The site on this DUF2849 domain-containing protein from Chelatococcaceae posed a problem of mixed chemistry. Glutamates and an arginine lay among leucines, valines and a tyrosine, spread across helix, strand and loop. A binder had to cover nonpolar surface while finding partners for charges that are costly to take out of water.

Target sequence: MKRAAKGLSLQVVTANALVTGSVVFLTASGTWSRDIAHAQVAEDAATAEASLVCANRDVERDVVVEPYLIDVRREGAAVRPVLMRERIRAQGGPTIRENRTLVHAST

The starting binder was a nanobody (VHH), numbered here sequentially along its chain, as is the target.

Starting sequence: EVQLVESGGGLVQPGGSLRLSCAASGRTDSIYSMAWFRQAPGQEREFVAGINWRTGITLYADSVRGRFTNSRDNSKNTLYLQMNSLRAEDTAVYYCAADTRRRVKPSTRPDGYDYWGQGTLVTVSS

Here is the predicted structure of the unmutated complex.
Amino acid sequence: MKRAAKGLSLQVVTANALVTGSVVFLTASGTWSRDIAHAQVAEDAATAEASLVCANRDVERDVVVEPYLIDVRREGAAVRPVLMRERIRAQGGPTIRENRTLVHAST
Amino acid sequence: EVQLVESGGGLVQPGGSLRLSCAASGRTDSIYSMAWFRQAPGQEREFVAGINWRTGITLYADSVRGRFTNSRDNSKNTLYLQMNSLRAEDTAVYYCAADTRRRVKPSTRPDGYDYWGQGTLVTVSS
């Protein structure tokens, strides 16, 4: 018996592109798209964490800034963020350009 | 809804120490990271220190590295900032902030935080 992933946490990685400031989403091929329909949808925690680790490598390569996971739902072929803020952002919210601020991680 | 209350600010001499506290209440299970920002008069709000609430990964601004320590007490939902070797340039209103976005590294930007406390004043003066 296969239930749709309604009860599971589906997630995608979003960030802002460093050069353009555009809202972008991590794809399965490891590229970044402005179209959330192209995003890799992580269907479990391990995949979501791996995607976030991959995104943080792209921070170090000056491709994107401040990546994070967002919860999404599938609506047919469409991918729709759960939170209103993220839905607005995915539909072409304000473009942000920024210079990278140097900080050091410490654990 | 998350509420944040800072305490521990005050007047201290250069070279002194203070410990700030930020108590979180409400939907604290939604918090993924917390941070301290500060704002001196006429300046923009500046990142000081941030911590991933789940993993303990911590970032510090270069200006405070080695002098300030972020720590957490999950049983009390409280973030601490231990400030040592204080300098006049550390004078500011210090704000606690909380973020519900799941990140590995805390955001260093004010717009990366959903919830804010009211601030606590730290004055470093001889």

All structures and binding outcomes below came from computation, not from experiment. Each mutant was compared with its parent, the best design up to that point.

At the outset, the nanobody met the target through its CDR3 loop. Binder R102, K105, R109 and D114 formed salt bridges with target E49, E60, E66 and R85, respectively. Binder R101 and R103 rested against target Y68, and binder V104 lay on a target helix.

The first mutation, D114N, sent computed binding sharply down. The binder's aspartate had paired with target R85, and with asparagine the complex could not be modelled reliably. The two side chains are nearly the same size, so the negative charge was probably what mattered.

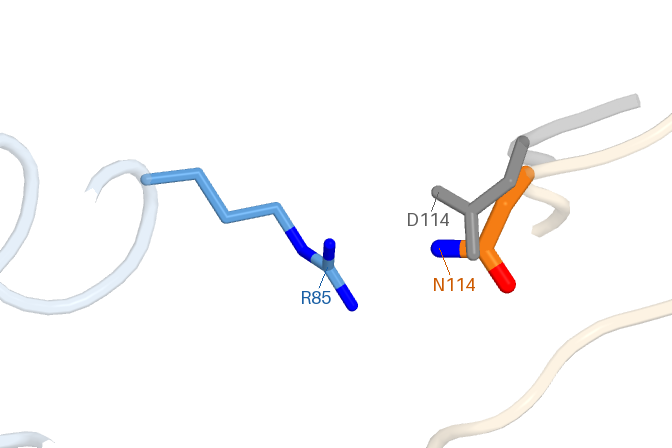
D114N near target R85, with the old side chain in gray, the new one in orange and target residues in blue. Only one of the repeated predictions is pictured each time, with dashes for its possible hydrogen bonds; some don't hold up in repeat predictions, and the text doesn't count them.

R103F was predicted to impair binding severely, leaving no dependable model of the complex. This CDR3 arginine had hydrogen-bonded to the backbone of target E66 while lying against target Y68. Phenylalanine could offer the tyrosine a nonpolar face, but its ring has no donor for that bond.

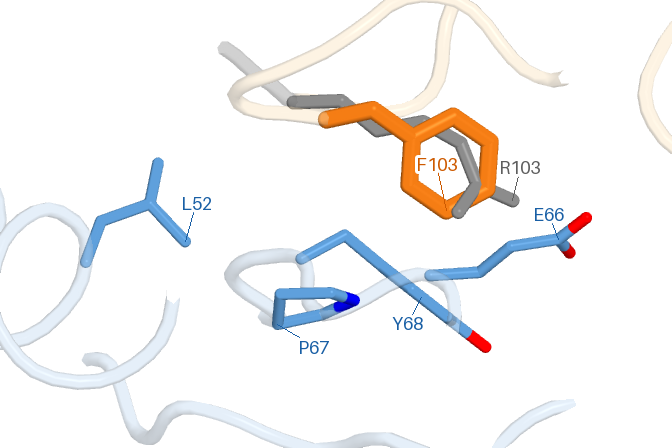
R103F beside target L52, E66, P67 and Y68.

With V104L, the modelled interaction got stronger. Leucine touched the same target helix residues as valine, L52 and N56, while the nanobody shifted and the backbone of its T108 lost a hydrogen bond to target E66. The extra carbon may have given a closer fit to the helix. This mutant became the parent.

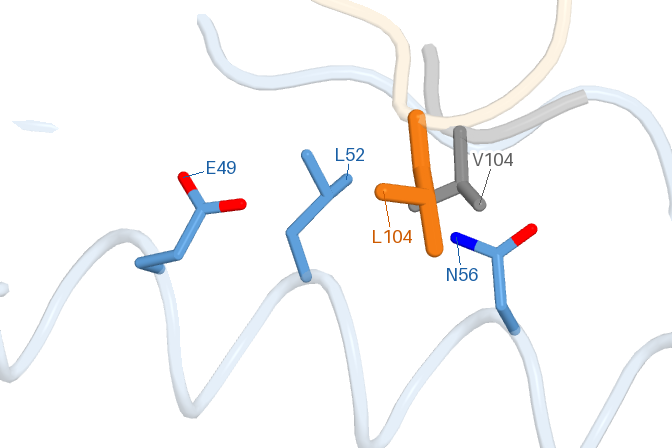
V104L beside target E49, L52 and N56.

Computed binding fell steeply for L104V/G112L. The restored valine still met target L52 and N56, and the new CDR3 leucine pressed against target E66, but the binder moved and its K105 lost the salt bridge to target E60. Beyond undoing the previous gain, the pair placed nonpolar bulk beside a carboxylate, which may have added to the cost.

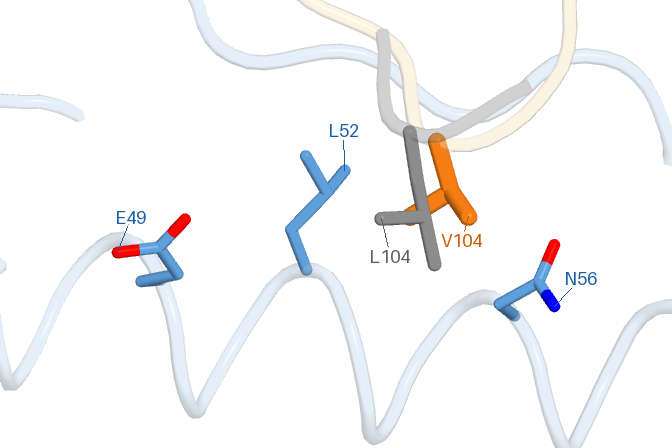
L104V beside target E49, L52 and N56.

R27Y/R102I was predicted to improve binding and was carried forward. Binder position 27, in CDR1, made no lasting contact before or after. At 102, isoleucine gave up arginine's hydrogen bond to target Q11 but kept both the backbone pairing and the nonpolar contact with target L69, a role suited to a β-branched, strand-favoring residue. Binder R54, in CDR2, also gained a salt bridge to target E49. Neither mutation was tested alone, so the credit could not be divided.

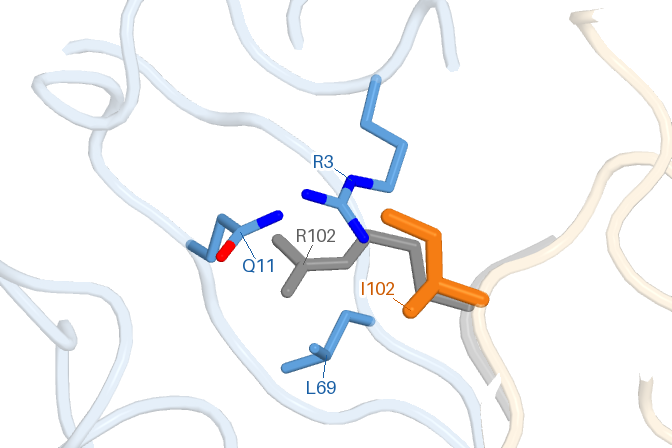
R102I beside target R3, Q11 and L69.

The modelled interaction became much weaker with D29Y/L104F. Binder position 29, in CDR1, stayed clear of the target, and phenylalanine met the same target residues as the parent's leucine, now L52, V53 and N56. The bridge from binder R54 to target E49 disappeared. The ring may have been too bulky for the helix surface, although the CDR1 change could also have been responsible.

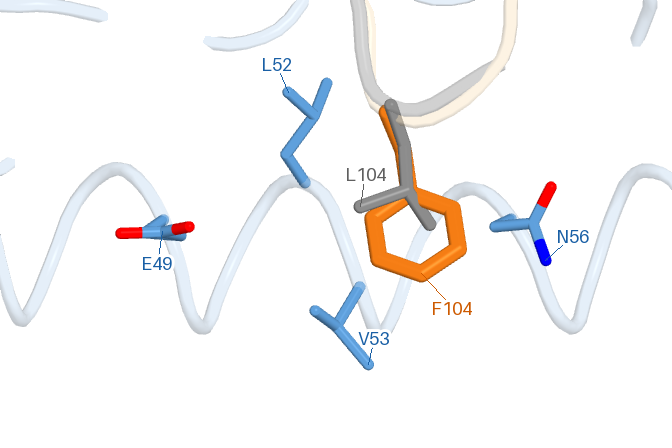
L104F beside target E49, L52, V53 and N56.

R109Y left computed binding about where it was, and the parent was retained. In this parent the CDR3 arginine merely leaned on target E66, without its initial salt bridge, and tyrosine supplied a similar contact.

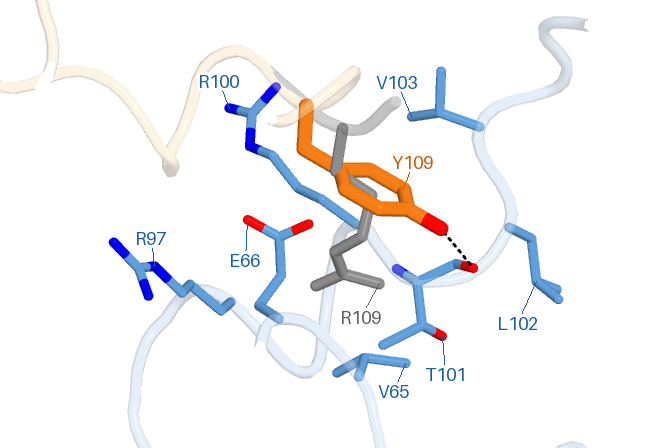
R109Y among target V65, E66, R97, R100, T101, L102 and V103.

R101K made no appreciable difference to predicted binding and was not adopted. Lysine lay against target Y68 as arginine had, and the close approach to the like charge of target R85 was gone. Either long, cationic side chain seemed able to cover the ring.

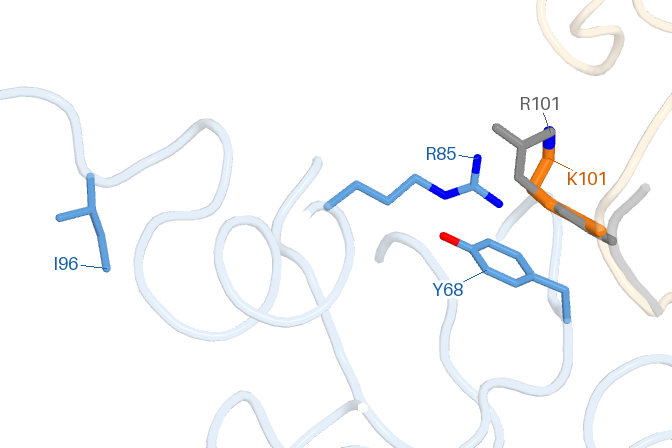
R101K beside target Y68, R85 and I96.

For R109Q, the modelled interaction was essentially unchanged, so the parent stood. Glutamine also rested against target E66, suggesting that this binder position needed no charge in the arrangement then adopted.

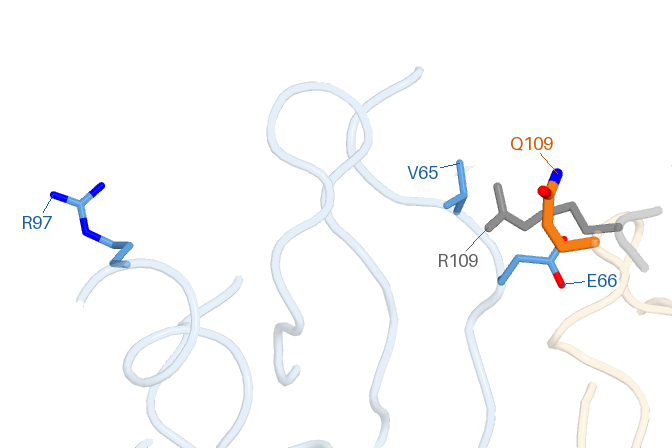
R109Q beside target V65, E66 and R97.

R103S/S107T was predicted to impair binding greatly. The parent's R103 had a salt bridge to target E66 as well as its backbone hydrogen bond and its contact with target Y68. Serine lost all three and only grazed target L52 and P67. Threonine at binder 107 preserved the hydrogen bond to target E66, making the missing arginine the likelier cause, even though binder R101 no longer sat close to target R85.

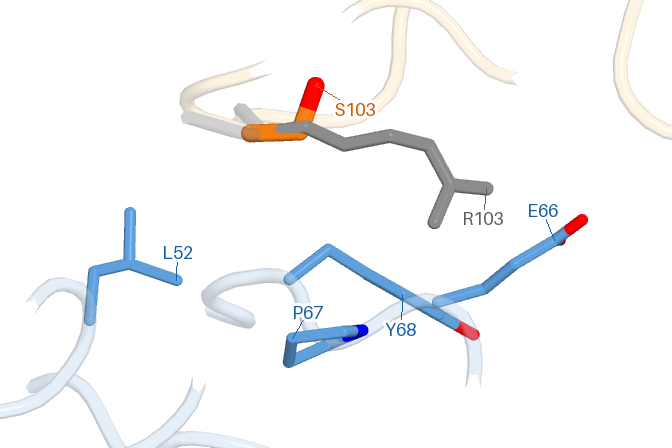
R103S beside target L52, E66, P67 and Y68.

Computed binding also dropped far with R103I/R109T. Isoleucine touched target E66 and Y68 but could form neither of arginine's polar bonds. The new threonine hydrogen-bonded to target E66 and binder R101 formed a salt bridge with it, while binder R54 lost target E49. New partners for the glutamate apparently could not replace an arginine at 103.

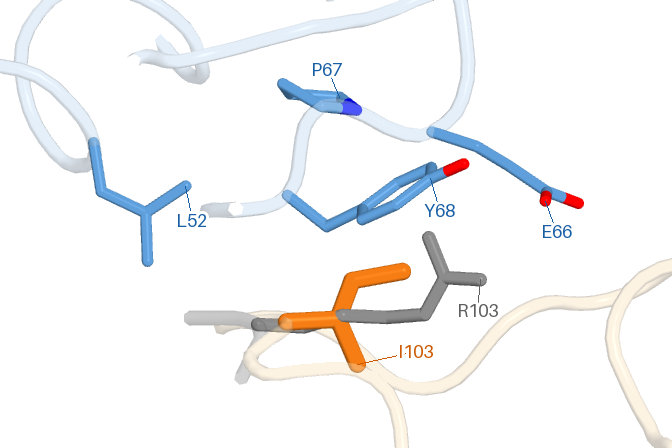
R103I beside target L52, E66, P67 and Y68.

Y32S/D111R had little effect on the modelled interaction and was set aside. Neither binder position, 32 in CDR1 or 111 in CDR3, held a persistent target contact before or after, which was consistent with even a charge reversal making so little difference.

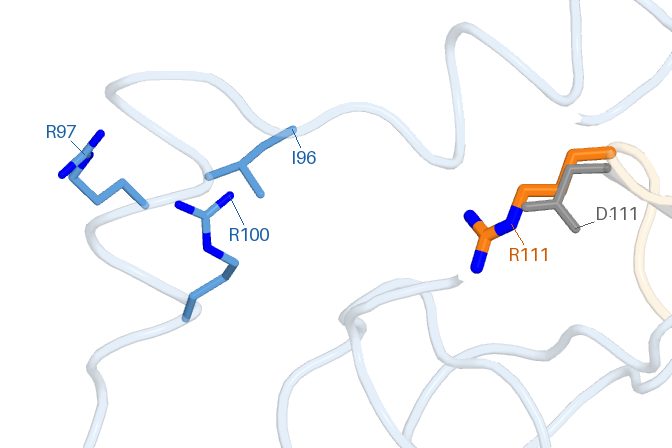
D111R near target I96, R97 and R100.

D111Y raised computed binding and gave the next parent. Where aspartate had made no stable contact, tyrosine lay against target E66. Its broad ring probably extended the interface over surface that neither aspartate nor arginine had covered.

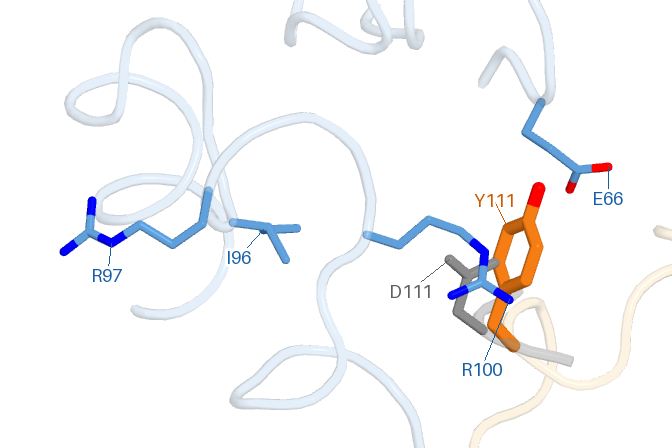
D111Y beside target E66, I96, R97 and R100.

The modelled interaction grew stronger with T108I/G112S, and both mutations were kept. Serine at binder 112 added a hydrogen bond to target E66, a small donor where leucine had earlier offered only bulk. Binder position 108 exchanged a glancing contact with target E66 for equally light ones with target V103 and A105. The nanobody also settled differently, bringing its framework F47 against target A105 and its CDR2 L59 against target S106 and T107. This hold on the target's C-terminal tail may explain the gain, which could not be assigned to either mutation alone.

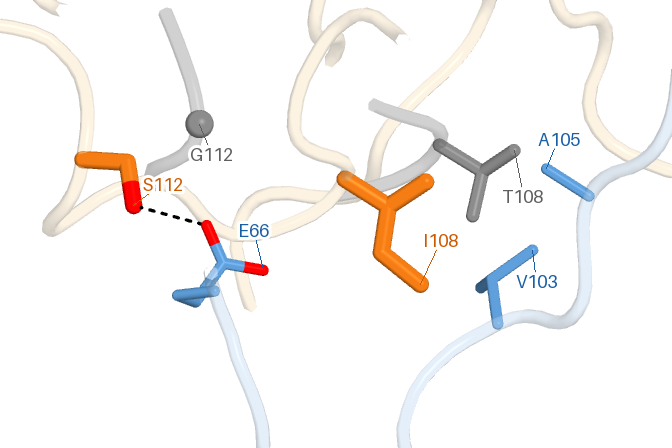
T108I/G112S beside target E66, V103 and A105.

T100S/S107I lowered computed binding. In CDR3, threonine's hydrogen bond to target R85 dwindled to a faint contact with serine, and isoleucine at 107 touched target E66 without the former hydrogen bond. The binder shifted, and its F47 and L59 came away from the target's tail. Either missing bond could have loosened the loop.

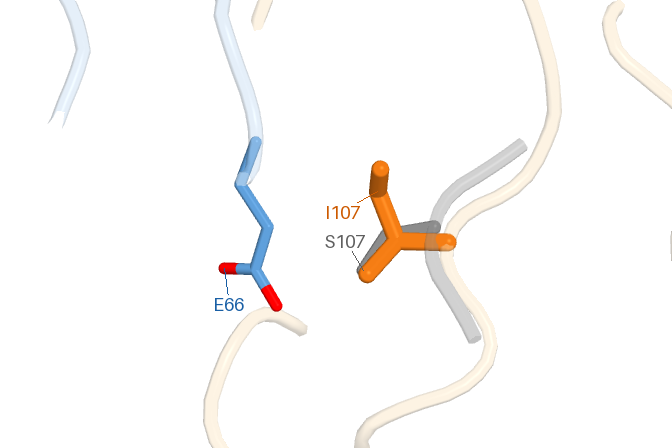
S107I beside target E66.

R103W was predicted to impair binding drastically, and no trustworthy arrangement of the complex emerged. Tryptophan has a large ring and an NH donor, but lacks the charge and flexible reach with which arginine had engaged target E66 and Y68 together. Like the other replacements at this position, it pointed to a need for that combination.

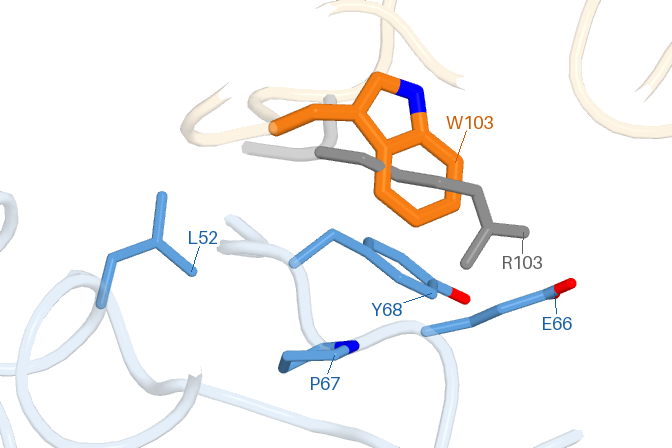
R103W beside target L52, E66, P67 and Y68.

With R109I, the modelled interaction got weaker. By now the binder's arginine formed salt bridges with target E66 and E98 and touched target L102. Isoleucine kept only a contact with target E66, the binder moved, and its F47 and L59 lost the tail. The earlier tolerance of tyrosine and glutamine probably reflected a parent in which this arginine had no salt bridge to lose.

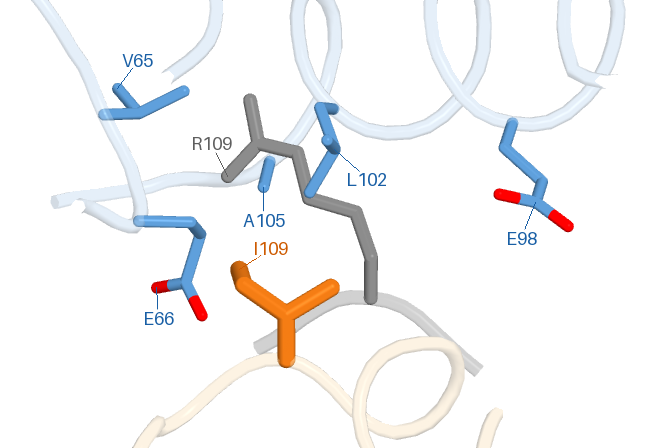
R109I beside target V65, E66, E98, L102 and A105.

The best design overall carried R27Y/R102I/V104L/T108I/D111Y/G112S. Its computed binding was far stronger than that of the starting nanobody, and its interface was modelled with confidence.

Final sequence: EVQLVESGGGLVQPGGSLRLSCAASGYTDSIYSMAWFRQAPGQEREFVAGINWRTGITLYADSVRGRFTNSRDNSKNTLYLQMNSLRAEDTAVYYCAADTRIRLKPSIRPYSYDYWGQGTLVTVSS

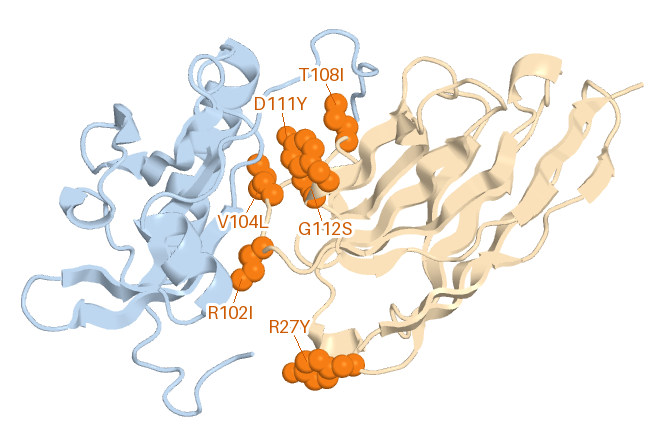
The final complex, with the target in pale blue, the binder in pale orange and side chains that differ from the start as orange spheres.

Taken together, the predictions favored a binder that surrounded target E66 with polar partners: arginines at 103 and 109 and small hydroxyl donors at 107 and 112. They also favored aspartate at binder 114 opposite target R85, with binder T100 alongside. The preferred design kept salt bridges from binder K105 and R54 to target E60 and E49.

For the less polar surfaces, the models favored leucine at binder 104 on the target helix and tyrosine at binder 111, which finally touched target E66 and I96 and hydrogen-bonded to target E98. They accepted isoleucine at binder 102 against target L69, and arginine or lysine at binder 101 over target Y68. The target's tail was held by binder E46, F47, L59, Y60, D62 and R65, partly through backbone hydrogen bonds.

The predictions argued most clearly against replacing binder R103 or neutralizing binder D114, and against isoleucine at 109 once its salt bridges had formed. Less certainly, because the evidence came from double mutants, they disfavored phenylalanine at binder 104 and bulky aliphatic side chains at binder 107 and 112, where the target presented a carboxylate in need of hydrogen bonds.